# Side-chain changes in a minibinder against a PTS sugar transporter subunit IIA

A histidine on a strand of the target, PTS sugar transporter subunit IIA from Spirochaetales, marks a site lined with leucines and lysines. The binder modelled against it is an 89-residue helical miniprotein. All structures and binding effects here are inferred by computation, and none has been measured.

Target sequence: MLLSNIFSPLNIKVGLESEDKDELFEEMVDLFVSNTPGSPPRTAILEALHERENKLSTGIKKGLGLPHAKIQGLQHPAGVIGLSKEGIEYESLDGSPVHIVFMLLSTETDYDIHLRILKRLSLLLNDPSFLNELFIQTSNEDVYQTLCRFEKTLVGML

Starting binder sequence: MTEEKVKELARAFFLTFFNGAYAKGIGRKEPVFTKEELKGYSLLDLVLIFLLGQEDFDAYKKKGLVSKKAKKQFKELKKAIIEYYKENR

Backbone model:
Amino acid sequence: MLLSNIFSPLNIKVGLESEDKDELFEEMVDLFVSNTPGSPPRTAILEALHERENKLSTGIKKGLGLPHAKIQGLQHPAGVIGLSKEGIEYESLDGSPVHIVFMLLSTETDYDIHLRILKRLSLLLNDPSFLNELFIQTSNEDVYQTLCRFEKTLVGML
Amino acid sequence: MTEEKVKELARAFFLTFFNGAYAKGIGRKEPVFTKEELKGYSLLDLVLIFLLGQEDFDAYKKKGLVSKKAKKQFKELKKAIIEYYKENR
């Protein structure tokens, strides 16, 4: 399973308008729902994201937010990428605003796929070149191409 | 709080909870994680797995299926993660 298949180019937004975490979840979930025929209900996705986030903030790396939840009725794992130059008040563990957001919507039944997605994403997120190159992109397509390029290099190294 | 200490706490919790109550609850006979696999995980991997597993842990805890050891390890790991990220920014 490739991250480039999980994070559809349609679900990338370079110019996030949100100023706080609640607005952010609404903005990113709206993007996903609008681009996903047969999506689970908007309210169910938002409730799952908030319930998970309230347990412990997913702002665990400076400037990065990793909202995620298991979504009942979701057919395939899906991701949404958002960038904010101004920063989002996310209540991160380190107190920093969030500028880069990877939202992961998971199925309840695909444990091995779920772990593979996390491992691959973690490898990219630990690479400062990846985050720096993502952040400077000005179009959704260029964000997607950056993801594809870094993932291709990662796969080639294995 | 050090990165290596957080990793140690995470590995111990995952071996206890995911290979114990969680595996049993889903009818899985094989361990979810091996020690070798967990040693290969980065801090971000281990924290992400912990974040994802909180819903499963809480669900199993509400059903009375989580061991006393796993409950203690969960609390220790959660506290350690919070301290690490507050201290190492």

The binder's third helix lays L48, L51 and L52 across a patch that includes target I60, L66 and that histidine, H68. Each mutant is made from the running best and compared with it, and a change is carried forward only if the mutant comes out ahead.

## G25V

Can the glycine at position 25, in helix 1, become a valine?

With G25V, predicted affinity falls sharply. G25 has no lasting contact with the target, and the mutant cannot be placed reliably, so contacts do not explain the result. The binder's own fold may lack room for a branched side chain here.

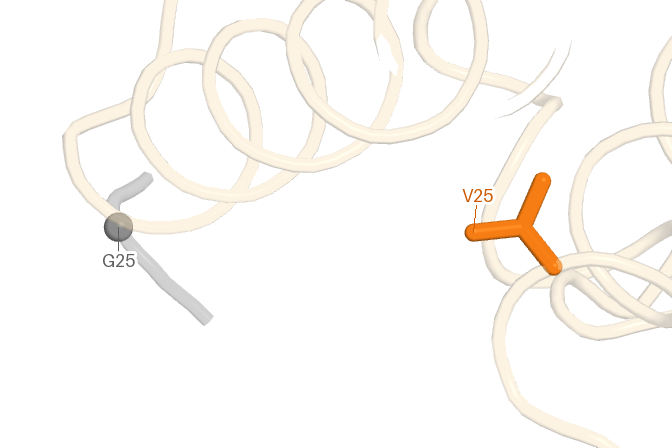
G25V laid onto the earlier design's pose, with the old residue gray and the new one orange; target residues, blue in the close-ups, are too distant to be drawn. Each close-up shows one of several predicted models, with close polar atoms joined by dashes; only those that persist from model to model count as bonds in the text.

## L48I

What happens when leucine 48, in helix 3, becomes its isomer?

L48I comes out ahead in the prediction and becomes the running best. Like the leucine, I48 rests against target I60 and L66, and it also reaches S122. Binder I49 now meets S122 too and Q54 settles against target R52, while D45 loses its hydrogen bond to S122. Branching nearer the backbone may fit this largely nonpolar patch more closely.

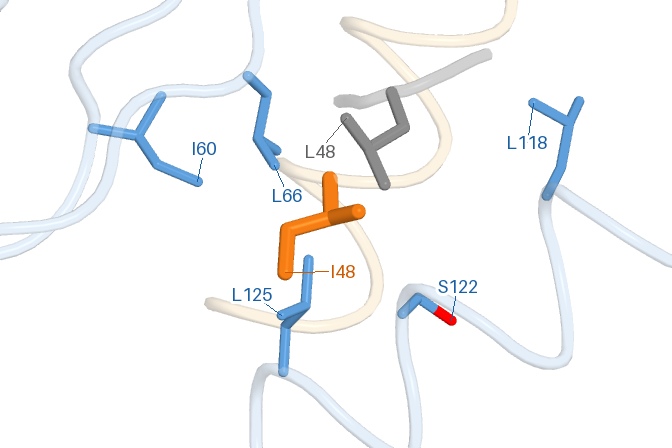
L48I with target I60, L66, L118, S122 and L125.

## E55D

Does the length of the acid at position 55, in helix 3, matter?

E55D leaves predicted affinity about level, so the glutamate stays. E55 lies along target R52, A69 and K70 and hydrogen-bonds to the K70 backbone. The shorter aspartate keeps R52 and trades the rest for a salt bridge with target K55, apparently an even exchange.

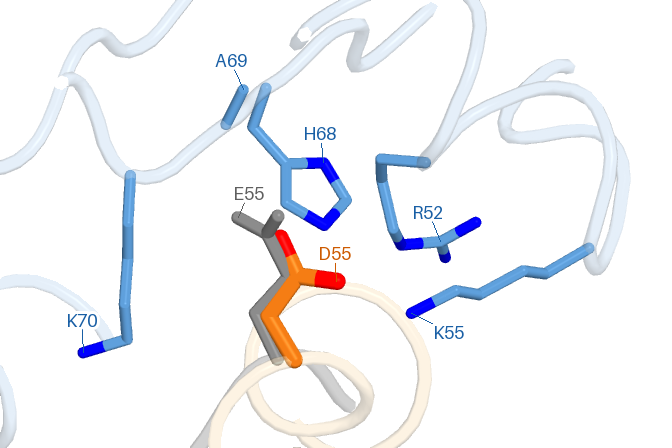
E55D with target R52, K55, H68, A69 and K70.

## L51F

How does an aromatic ring fare at position 51 of helix 3?

Predicted affinity falls with L51F. Both residues make backbone hydrogen bonds to target R52 and H68 and touch L56 and I60, and the ring adds T58 and L93. The wider contact does not account for the loss, though a rigid ring may fit less comfortably than leucine.

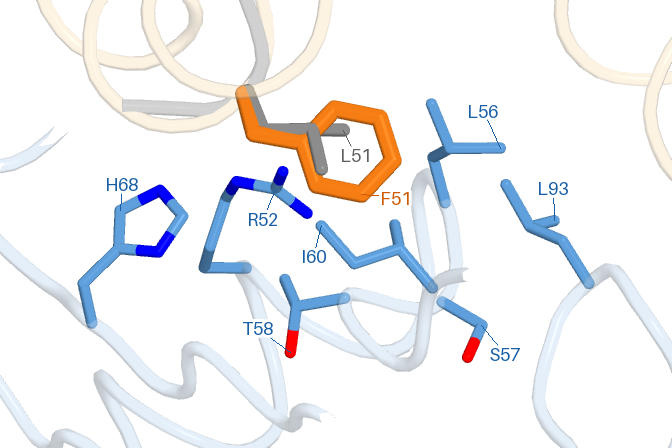
L51F with target R52, L56, S57, T58, I60, H68 and L93.

## E37D

What if the glutamate at position 37, in helix 2, is one carbon shorter?

E37D comes out far behind in the prediction. E37 forms a salt bridge with target K119, whereas D37 makes no consistent contact. The charge is the same, so the likely problem is reach.

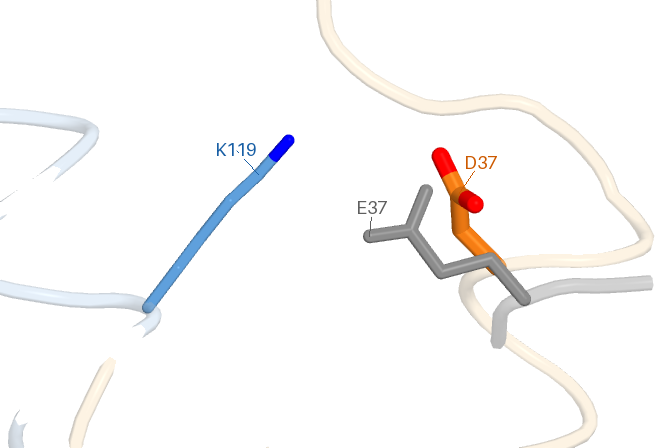
E37D with target K119.

## V47W

What does a tryptophan do in place of valine 47, in helix 3?

V47W lowers predicted affinity. The valine only grazes target I60, while the indole presses against I60 and L93. Elsewhere, binder E55 leaves target A69 and the K70 backbone for salt bridges with R52 and K55. The bulky ring may shift how the helix sits.

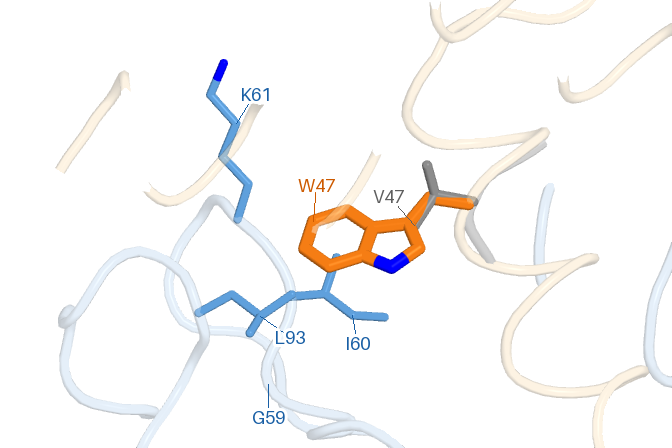
V47W with target G59, I60, K61 and L93.

## D58A

What follows from removing the charge at position 58 of helix 3?

The prediction hardly moves with D58A, and the aspartate is kept. Its salt bridge with target K55 gives way to a glancing contact from alanine. Binder E55 pairs with K55 instead, letting go of target A69 and the K70 backbone, so one acid may be covering for the other.

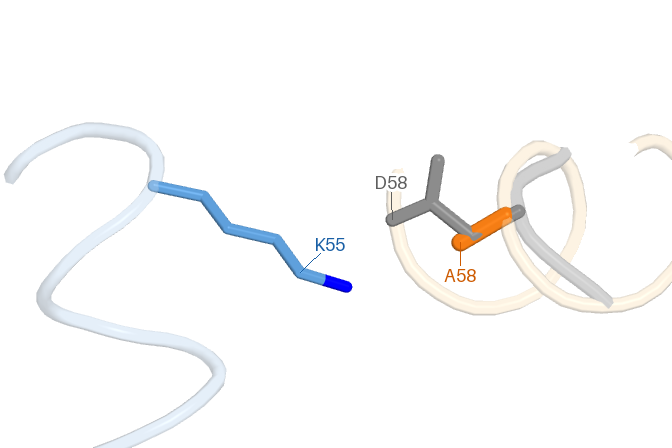
D58A with target K55.

## E37Y

Can tyrosine stand in for the glutamate at position 37?

Predicted affinity falls steeply with E37Y. The tyrosine lies against target K119, but the salt bridge is gone, and binder I49 loses touch with target S122. Taken with E37D, this suggests that the position needs negative charge and reach together.

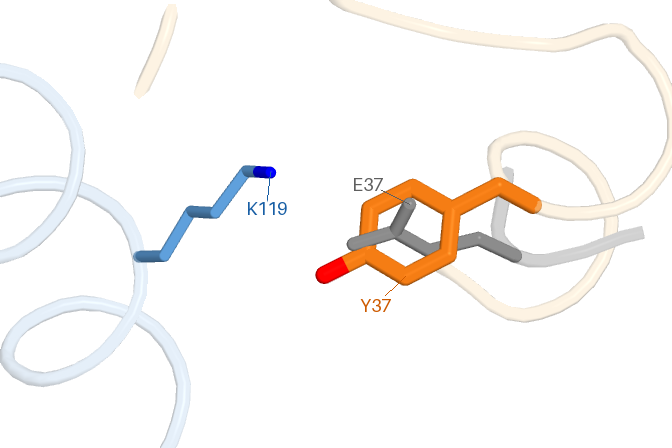
E37Y with target K119.

## K78D

What does reversing the charge at position 78, in helix 4, do?

K78D lands far behind in the prediction. K78 hydrogen-bonds to the backbone of target K55 and runs alongside L56. Aspartate cannot donate that bond and only brushes L56. These losses probably outweigh a new hydrogen bond between binder Q54 and target R52.

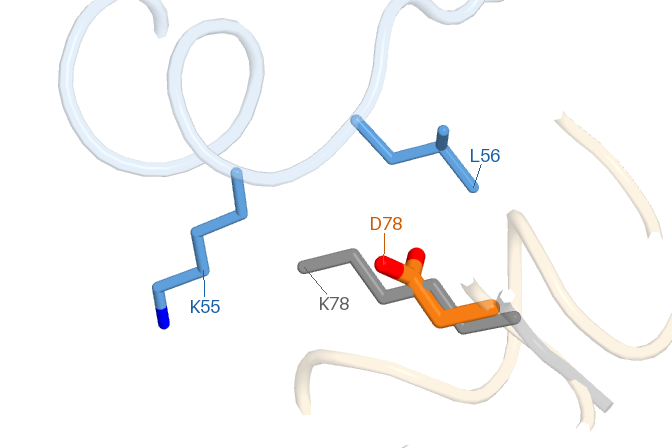
K78D with target K55 and L56.

## Q54N

How does a shorter amide fare at position 54 of helix 3?

Q54N is about even with the running best in the prediction and is not kept. Either amide leans on target R52. Binder E55 again swaps target A69 and the K70 backbone for a salt bridge with K55, seemingly at little cost.

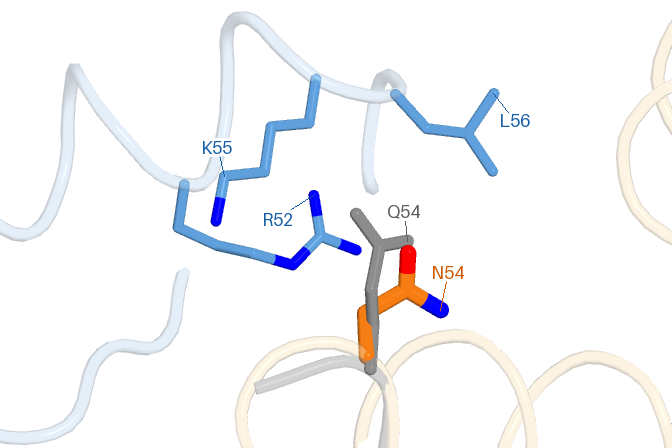
Q54N with target R52, K55 and L56.

## Q54E

What about an acid at the same position?

Predicted affinity holds roughly steady with Q54E, so the glutamine remains. Simple contact with target R52 becomes a salt bridge. The cost of drawing charged groups away from water may cancel their attraction.

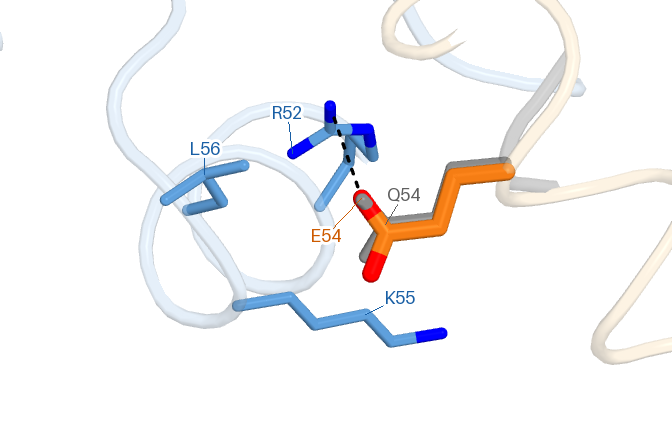
Q54E with target R52, K55 and L56.

## L44I + Y85M

What comes of pairing isoleucine at position 44, in helix 3, with methionine at position 85, in helix 4?

Predicted affinity rises with L44I + Y85M, and both changes join L48I in the running best. I44 keeps the leucine's contacts with target K61 and N126 but drops I60. M85 stays on target L93 and gives up the tyrosine's contact with D94.

Elsewhere, binder Y41 meets target L123, D45 hydrogen-bonds to target N126, and R89 hydrogen-bonds to the backbone of target L93. The interface may have resettled, and this mutant alone cannot divide the credit between its changes.

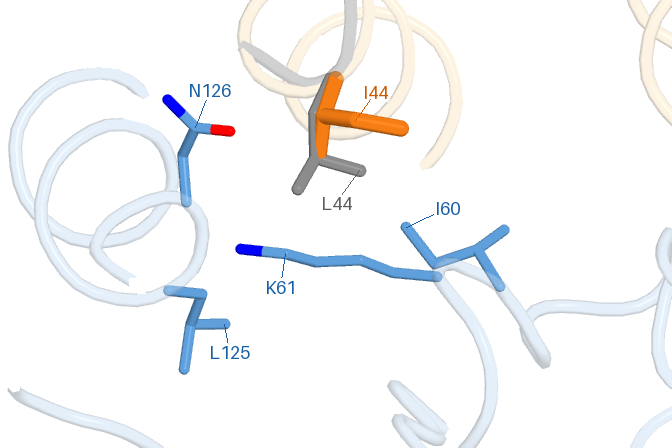
L44I with target I60, K61, L125 and N126.

## M85Y

What if position 85 returns to tyrosine while I44 stays?

M85Y comes out behind in the prediction, so the methionine is retained. The tyrosine touches target D94 as well as L93, and binder D45 loses its hydrogen bond to target N126. Methionine therefore contributes in this setting, perhaps because a flexible nonpolar chain suits L93. The separate effect of L44I remains uncertain.

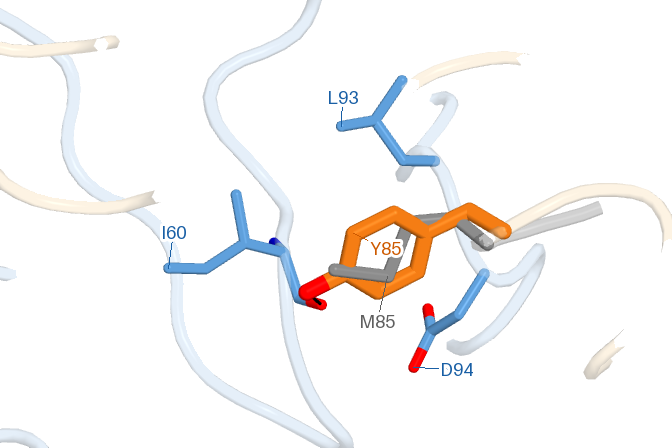
M85Y with target I60, L93 and D94.

## E37I

How does a branched nonpolar side chain fare at position 37?

E37I brings a large fall in predicted affinity. Isoleucine cannot form the glutamate's salt bridge with target K119, which is a plausible cause. The mutant has no dependable modelled position on the target, so its contacts cannot be read.

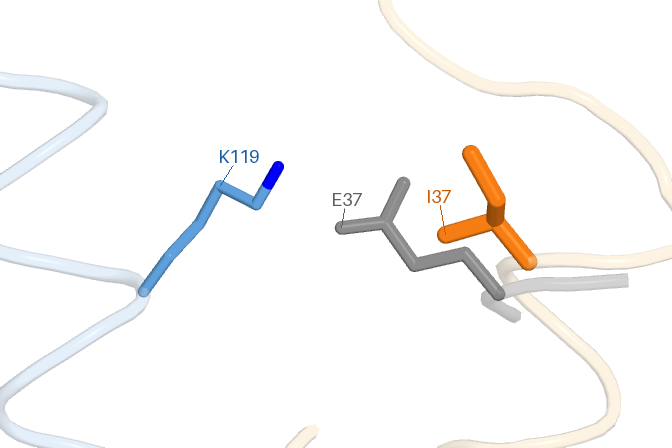
E37I with target K119.

## F33Y

What does adding a hydroxyl to the loop phenylalanine at position 33 do?

F33Y falls far behind in the prediction. F33 rests on target K119, but Y33 leaves it and only skims L115. Contacts also vanish between binder Y41 and target L123, I49 and target S122, and R89 and the target L93 backbone. The hydroxyl may be hard to accommodate, displacing the loop and unsettling the wider interface.

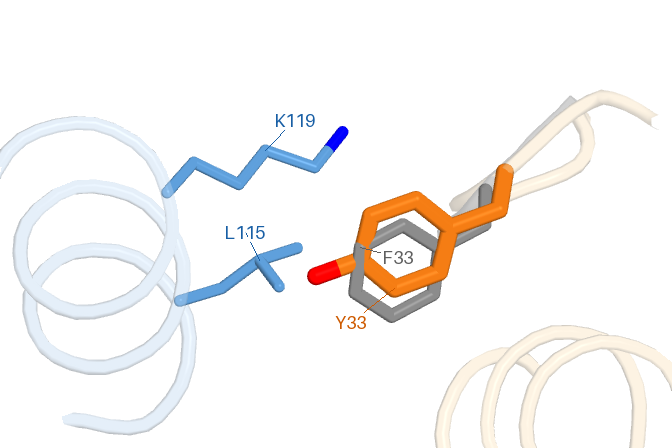
F33Y with target L115 and K119.

## D45R

What happens when the short acid at position 45, in helix 3, becomes a long base?

With D45R, predicted affinity rises, and the mutant becomes the running best. D45 touches and hydrogen-bonds to target N126. R45 stretches along S122, L123 and N126, hydrogen-bonding to S122 and the K119 backbone. Its length and hydrogen-bond donors probably suit this target helix, and no salt bridge is involved.

Binder F18 and I49 also gain contact with target L118, and Y22 with target Y111. In exchange, Y41 leaves target L123, I44 leaves target N126, and R89 loses its bond to the target L93 backbone.

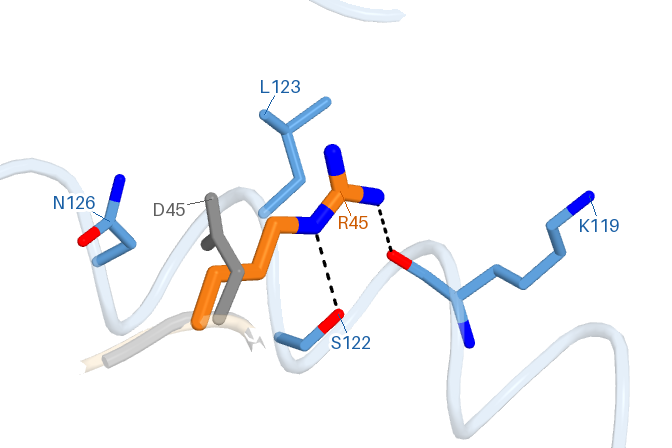
D45R with target K119, S122, L123 and N126.

## L44I + D45R + L48I + Y85M

The best design overall carries these four changes. It comes out far ahead of the start in the prediction, and its interface is modelled with confidence.

Final binder sequence: MTEEKVKELARAFFLTFFNGAYAKGIGRKEPVFTKEELKGYSLIRLVIIFLLGQEDFDAYKKKGLVSKKAKKQFKELKKAIIEYMKENR

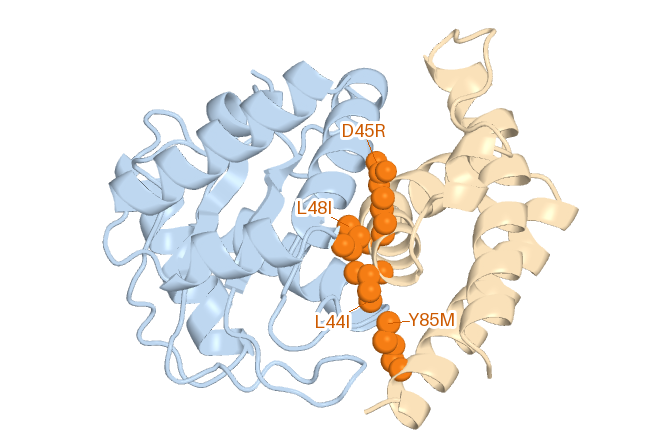
The whole final complex, with the target pale blue, the binder pale orange and the side chains that differ from the start as orange spheres.

## What does this target want from a binder?

The predictions favor an aliphatic core on helix 3, with isoleucine at 48 against target I60, L66 and S122, and leucine at 51 beside target L56 and H68. Large rings at 47 or 51 add contacts yet lower predicted affinity.

Along the target helix bearing K119, they favor glutamate at 37 for the salt bridge, phenylalanine at 33 against the same lysine, and arginine at 45 for hydrogen bonds. On binder helix 4, they favor lysine at 78, reaching the target K55 backbone, and methionine at 85 against target L93, tested alongside isoleucine at 44.

Positions 54, 55 and 58 tolerate the changes tried, without predicted gain. The changes the predictions most discourage are shortening or neutralizing E37, adding a hydroxyl to F33, putting aspartate at 78 and replacing G25 with valine.